The target is a YCII-related domain-containing protein from Actinomycetes.

Target sequence: MAIFAVEYNYVTDRDEEMAQVRPTHRAFNGELAEQGKLIAAGPYVGTHDALIVVRAESAEAALELLESDPFNQAGFIAKRTPRQWNPVIGQIEA

Starting binder sequence: SGDKKEEIQEFVVKVIKRLFKKSKKIQERYAKLLEKILSKVKDEEAIEKILEKAKKLANGTTIKLLKFLSFVYNLAEKAEEAANN

Predicted structure:
């Protein structure tokens, strides 16, 4: 089990639709957090991008875990980029 | 109101299955999400509003379903906040 930082690059022209779906997106992330699968999630301040940090067996597994994200299913995410992250220092353990 | 929640689940699960017919995994995740957030709604008037909106999803799109789930989540969140205060 490893940690993956998954960057979302959102479409830039559907902000109102995203706002209307955001509660479901938050509920989806909250469920993964309760299961211990999602460590953290949030937007890059002032951008149309977000970082989703998850535990998964591989980059492919991280993307599969997040496939059901309401934002992904609604078509709001132009690109998802997973990178394995090794938190060497701090409160997060791999 | 338990009967109404069951009616909501039966109707919305049919919509979920139609919209995500290629993926049972997605169907199951959204059905479970609905069940969890709906279980937190206790107010009978809110349950009635949810049922009325659920009936309007019959020919709805994925966006409309996700907005519906957002509506239920917000009601569940408000109910939980009121109980904690």

Every structure and binding outcome here is a computational prediction, and none comes from an experiment.

## Design 1: L69D

L69D puts an aspartate into the binder's fourth helix, and the design ranks far lower than the start. The original leucine rests against the target's Thr24, whereas the variant cannot be placed on the target with any confidence. A likely reason is that a carboxylate is costly to pull out of water without a positive partner nearby. The starting design remains the current lead.

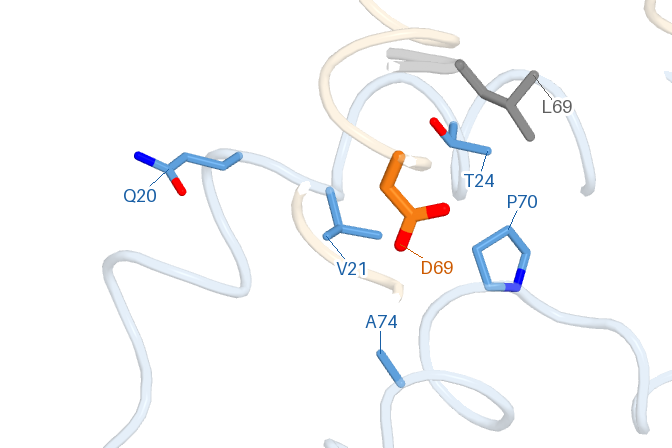
L69D laid onto the starting pose, with the old side chain in gray, the new one in orange, and target residues including Val21 and Thr24 in blue. Throughout, dashed lines are the polar contacts of just the one model drawn; the discussion ignores those that don't recur across predictions.

## Design 2: I63A

Trimming a side chain early in helix 4 with I63A gives a poorer predicted binder. Ile63 lies against the target's Ala74 and Phe76, while alanine keeps no lasting contact. This nonpolar patch seems to need a longer side chain to cover it, so isoleucine stays.

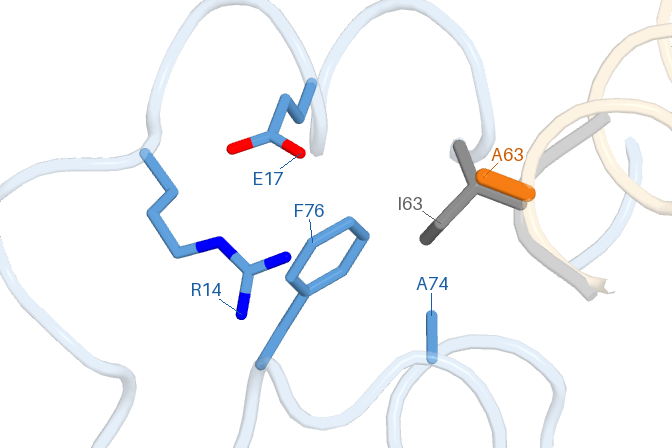
I63A beside the target's Arg14, Glu17, Ala74 and Phe76.

## Design 3: I26L

I26L, in helix 2, ranks about level with the current lead. Isoleucine only grazes the target's Ser68 and Gln73, and leucine settles more closely against both. Extra nonpolar contact with these polar residues is apparently worth little, and the edit is not kept.

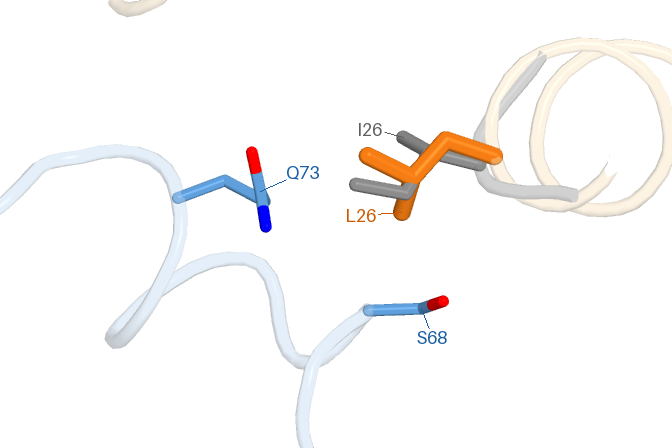
I26L with the target's Ser68 and Gln73.

## Design 4: Y30R

With Y30R, one turn further along helix 2, the design is predicted to bind far worse. Tyr30 hydrogen-bonds to the backbone of the target's Ser68 and fits against Ser68, Pro70 and Gln73. The arginine variant has no reliable bound arrangement. A flexible, charged chain is probably a poor substitute for a flat ring that offers both a broad surface and a well-placed hydroxyl. Tyrosine is retained.

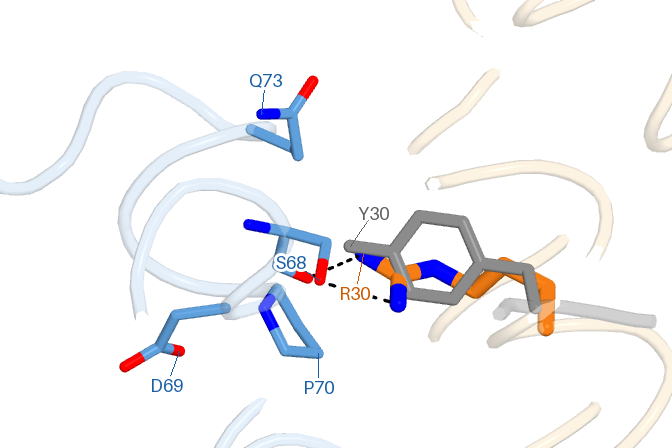
Y30R near the target's Ser68, Asp69, Pro70 and Gln73.

## Design 5: S70D

S70D, in the middle of helix 4, is computed to be highly unfavorable. Ser70 sits tight against a target helix, touching Pro23 and hydrogen-bonding to the backbone of Gln20 and to both the backbone and side chain of Thr24.

Aspartate keeps the Pro23 contact and the bond from its own backbone to Thr24, but the side-chain bonds disappear, and the binder's Asn74 loses touch with Pro23. The larger, charged group may be hard to fit so near the target's backbone oxygens. The edit is dropped.

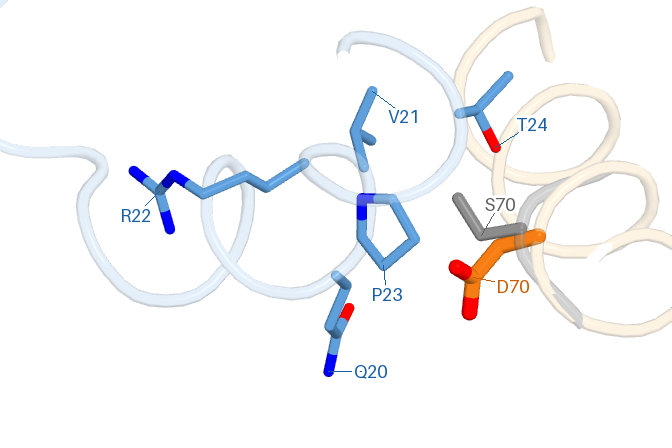
S70D alongside the target stretch from Gln20 to Thr24.

## Design 6: L66S

The helix 4 edit L66S is expected to make a much weaker binder. Leu66 nestles among the target's Val21, Pro70 and Ala74, and its backbone hydrogen-bonds to the target's Thr24. With serine, the prediction gives no dependable placement of the binder. A small polar side chain presumably leaves this hydrophobic spot unfilled, and the current lead keeps its leucine.

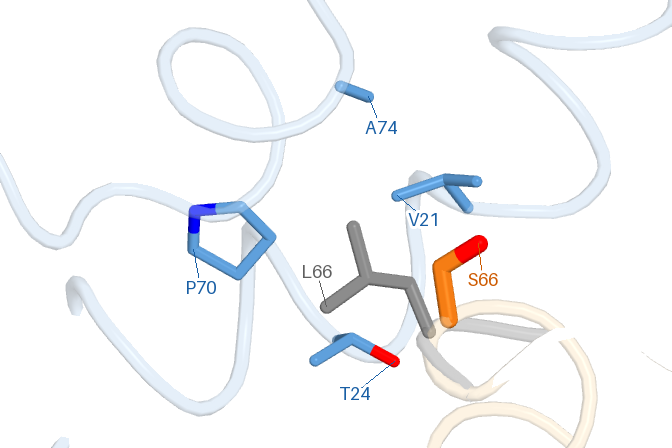
L66S laid onto the starting pose, among the target's Val21, Thr24, Pro70 and Ala74.

## Design 7: R29Q

R29Q swaps a helix 2 arginine for a shorter, neutral glutamine, and the design ranks higher. Arg29 leans on the target's Ser68 and hydrogen-bonds to it and to the backbone of the target's Leu65. Glutamine keeps only the bond to Ser68. Nearby, the binder's Lys25 gains a hydrogen bond to the backbone of the target's Glu64, while the binder's Tyr30 loses contact with Pro70 and Gln73 opposite it.

These mixed changes do not clearly explain the gain, though glutamine may let the helix settle differently. The R29Q design becomes the current lead.

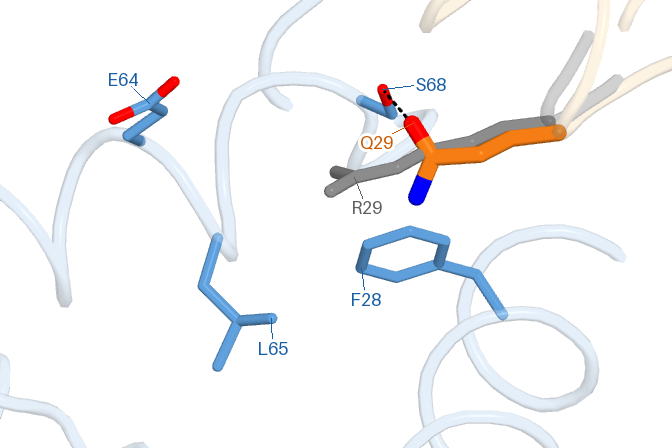
R29Q with the target's Phe28, Glu64, Leu65 and Ser68.

## Design 8: L66A

Adding L66A to helix 4 of the current lead yields a far poorer predicted binder. Alanine still touches the target's Val21 and keeps the backbone bond to Thr24, but it cannot reach Pro70 or Ala74 as leucine does. A new hydrogen bond from the binder's Thr62 to the backbone of the target's Gln73 does not compensate.

Since alanine and serine both fare badly, the position seems to need hydrophobic bulk, and being nonpolar is not enough. Leu66 stays.

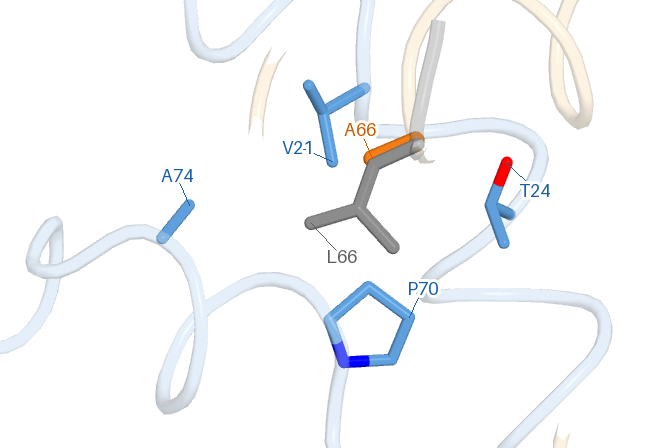
L66A facing the target's Val21, Thr24, Pro70 and Ala74.

## Design 9: K36R

K36R exchanges one positive residue for another in helix 2 and is predicted to bind worse. Lysine and arginine both lie along the target's Glu31 and form salt bridges with Glu31 and Glu34. The variant even adds contacts, from the binder's Ile26 and Tyr30 to the target's Glu67 and Gln73, respectively. The contacts leave the drop unexplained, and lysine is kept.

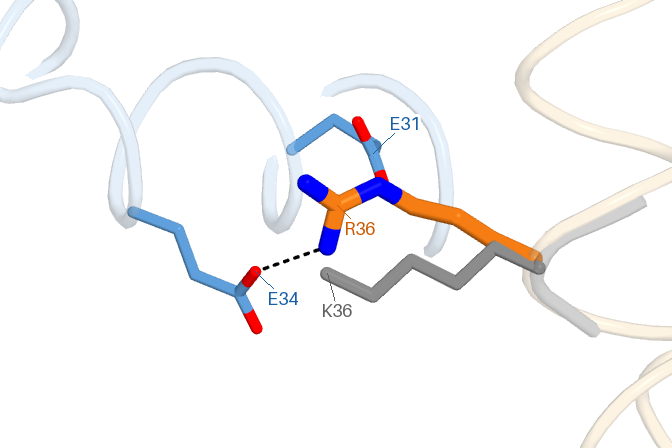
K36R opposite the target's Glu31 and Glu34.

## Design 10: L33V

The design carrying L33V, in helix 2, ranks lower than the current lead. Leucine sits against the target's Ala27, which the shorter valine hardly reaches. The binder's Lys36 also stops resting on the target's Glu31, although its Lys32 gains a salt bridge there and its Ile26 meets the target's Glu67. Lost reach is a plausible cause, perhaps compounded by valine's weaker preference for helices. The edit is set aside.

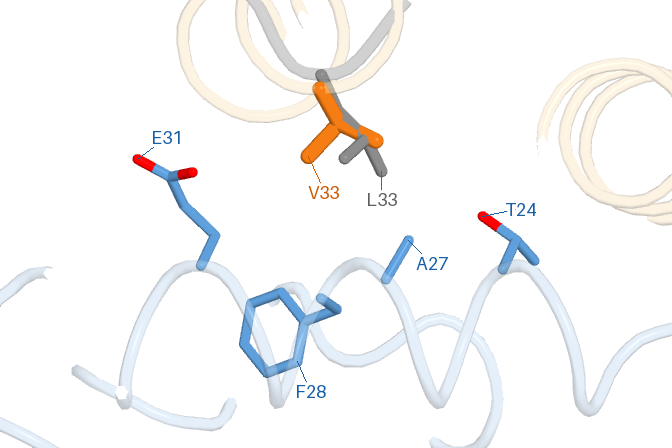
L33V near the target's Thr24, Ala27, Phe28 and Glu31.

## Design 11: K67I

K67I, in helix 4, is expected to give a stronger binder. Lysine both touches and hydrogen-bonds to the target's Gln20, and isoleucine keeps the contact without the bond. An exposed hydrogen bond from a flexible lysine is often worth little because water competes for it, so a compact nonpolar side chain may cover the same spot at lower cost. The current lead now carries R29Q+K67I.

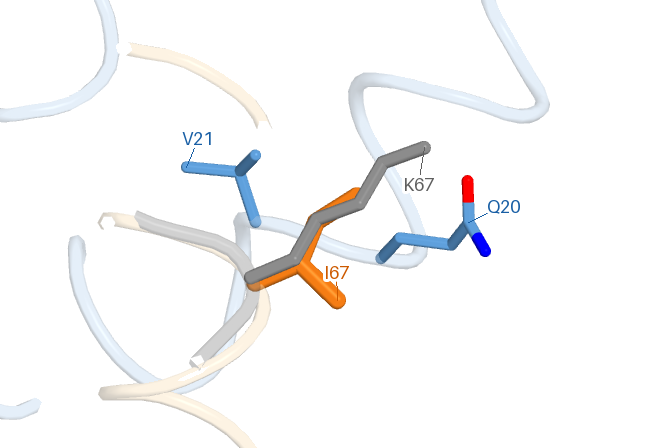
K67I next to the target's Gln20 and Val21.

## Design 12: L69I

Predicted binding is essentially unchanged by L69I in helix 4. Isoleucine meets the target's Thr24 just as leucine does, suggesting that a nonpolar side chain of this size serves regardless of where it branches. The current lead continues with leucine.

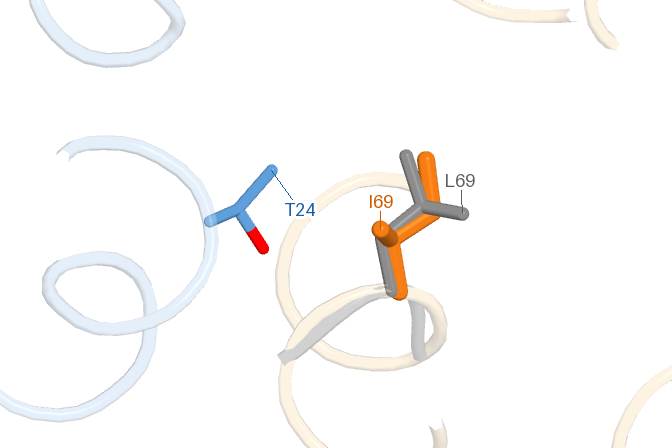
L69I beside the target's Thr24.

## Design 13: S70G

S70G removes a helix 4 side chain altogether, and the design ranks about the same. Gone are serine's contact with the target's Pro23 and its side-chain hydrogen bonds, which in the current lead reach Gln20, Val21 and Thr24. Only the bond from the binder's backbone to Thr24 remains.

Those side-chain bonds therefore seem to add little on balance, and the trouble with aspartate is more likely its size or charge. Serine is carried forward.

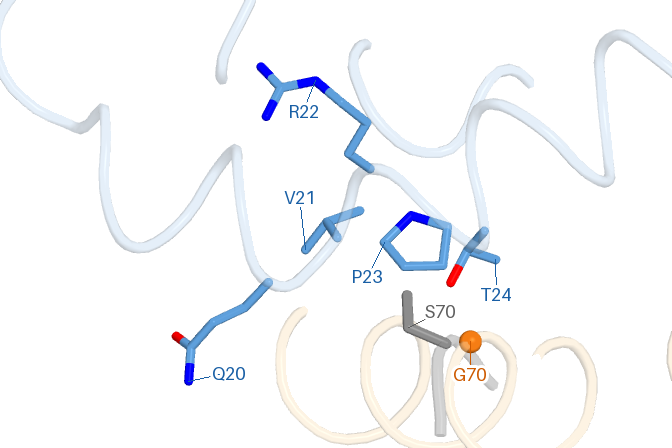
S70G with target residues Gln20 through Thr24.

## Design 14: G60A

G60A, in the loop before helix 4, is computed to be roughly neutral. Neither glycine nor alanine holds a contact with the target. Elsewhere, the target's Glu67 gains a contact with the binder's Ile26 and loses a salt bridge with the binder's Lys25, to no evident net effect. The edit is not taken up.

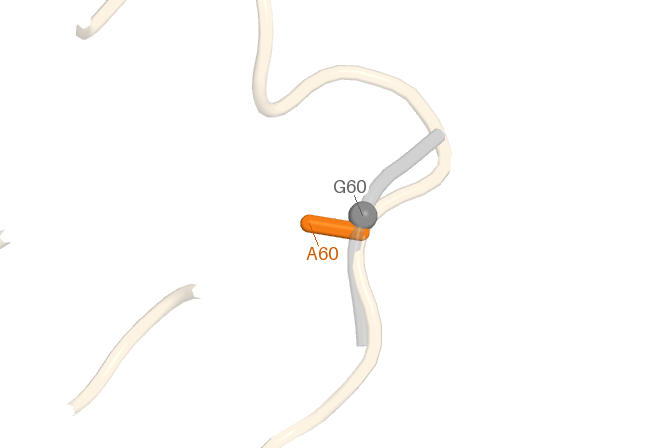
G60A, with no target residue near enough to show.

## Design 15: L33E

Placing a glutamate in helix 2 with L33E makes a poorer predicted binder. Leucine's contact with the target's Ala27 is lost, and the new negative charge sits close to the target's Glu31. Other binder residues give up contacts too: Lys36 its packing against Glu31, Lys25 its salt bridge to Glu67, and Leu66 its backbone bond to Thr24.

Repulsion probably contributes, but valine also ranks lower here, so poor coverage of Ala27 looks like the shared problem. Leu33 remains.

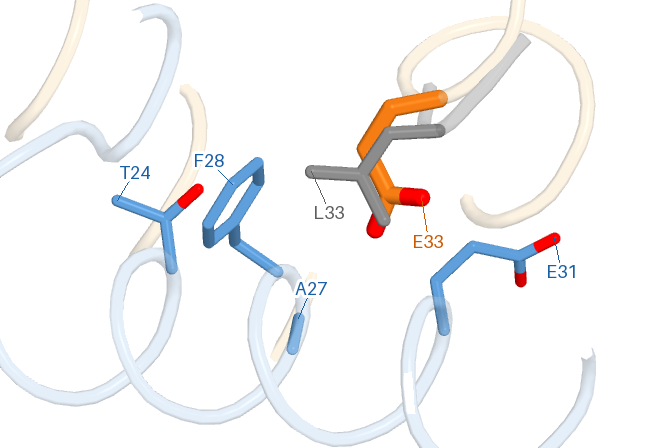
L33E across from the target's Thr24, Ala27, Phe28 and Glu31.

## Design 16: L69H

L69H brings a histidine into helix 4 and is computed to be unfavorable. Like leucine, the ring touches the target's Thr24, but the backbones of the binder's Leu66 and Ser70 no longer hydrogen-bond to that threonine. The binder's Lys25 also loses its salt bridge to the target's Glu67, while its Leu33 picks up a contact with the target's Glu31. A rigid, more polar ring may disturb how the helix sits around Thr24. The current lead is unchanged.

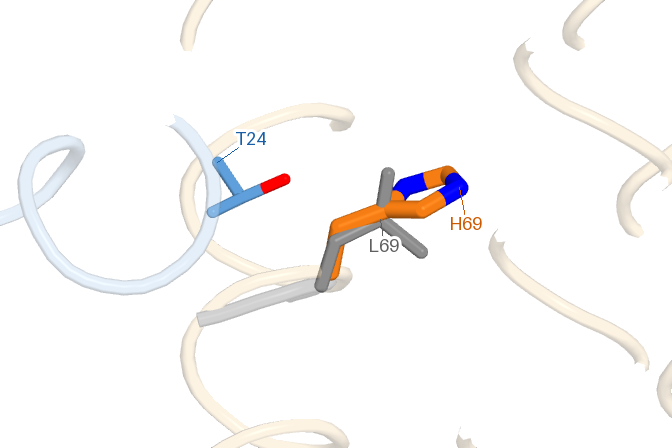
L69H next to the target's Thr24.

## Design 17: K42H

With K42H, in a binder loop, the design ranks on a par with the current lead. Neither lysine nor histidine engages the target in a lasting way, which fits the lack of effect. The edit is left out.

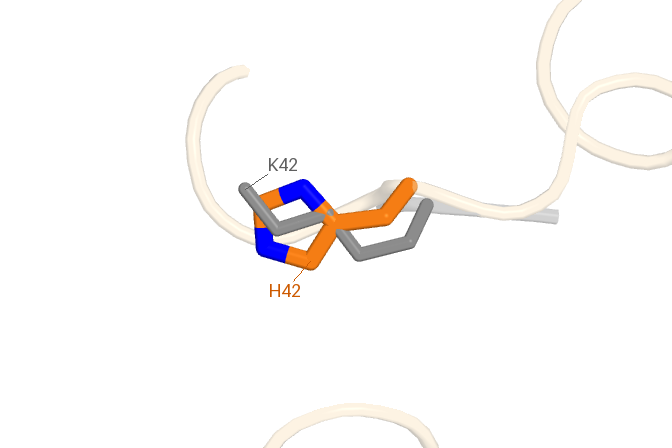
K42H, with no target residue within drawing range.

## The final design

The best design overall is R29Q+K67I. It ranks far higher than the start, and its interface is predicted with confidence.

Final binder sequence: SGDKKEEIQEFVVKVIKRLFKKSKKIQEQYAKLLEKILSKVKDEEAIEKILEKAKKLANGTTIKLLIFLSFVYNLAEKAEEAANN

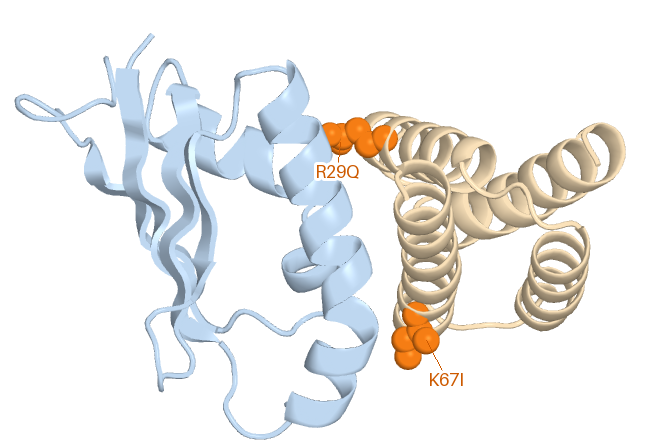
The whole final complex, with the target in pale blue, the binder in pale orange, and the R29Q and K67I side chains as orange spheres.

## What this target wants

The predictions favor a binder that presents two helices with well-sized nonpolar side chains. On helix 4, Leu66 needs the bulk to span the target's Val21, Pro70 and Ala74, and Ile63 the length to reach Ala74 and Phe76. Binder position 69 takes leucine or isoleucine against the target's Thr24, and position 67 favors isoleucine over lysine beside the target's Gln20. Position 70, close to the target's backbone, suits a small, uncharged residue such as serine or glycine.

On helix 2, the predictions favor Tyr30 and a neutral Gln29 at the target's Ser68, along with Leu33 over the target's Ala27. The binder's lysines pair with the target's glutamates: Lys36, preferred to arginine, with Glu31 and Glu34, and Lys25, which is never varied, with Glu64 and Glu67.

The changes to avoid, by these predictions, are negative charge at binder positions 33, 69 and 70, arginine at 30, histidine at 69, and shorter side chains at 33, 63 and 66. The loop edits away from the target make little difference. Across the series, side-chain size and chemical fit appear to be better guides to predicted binding than the presence of a hydrogen bond.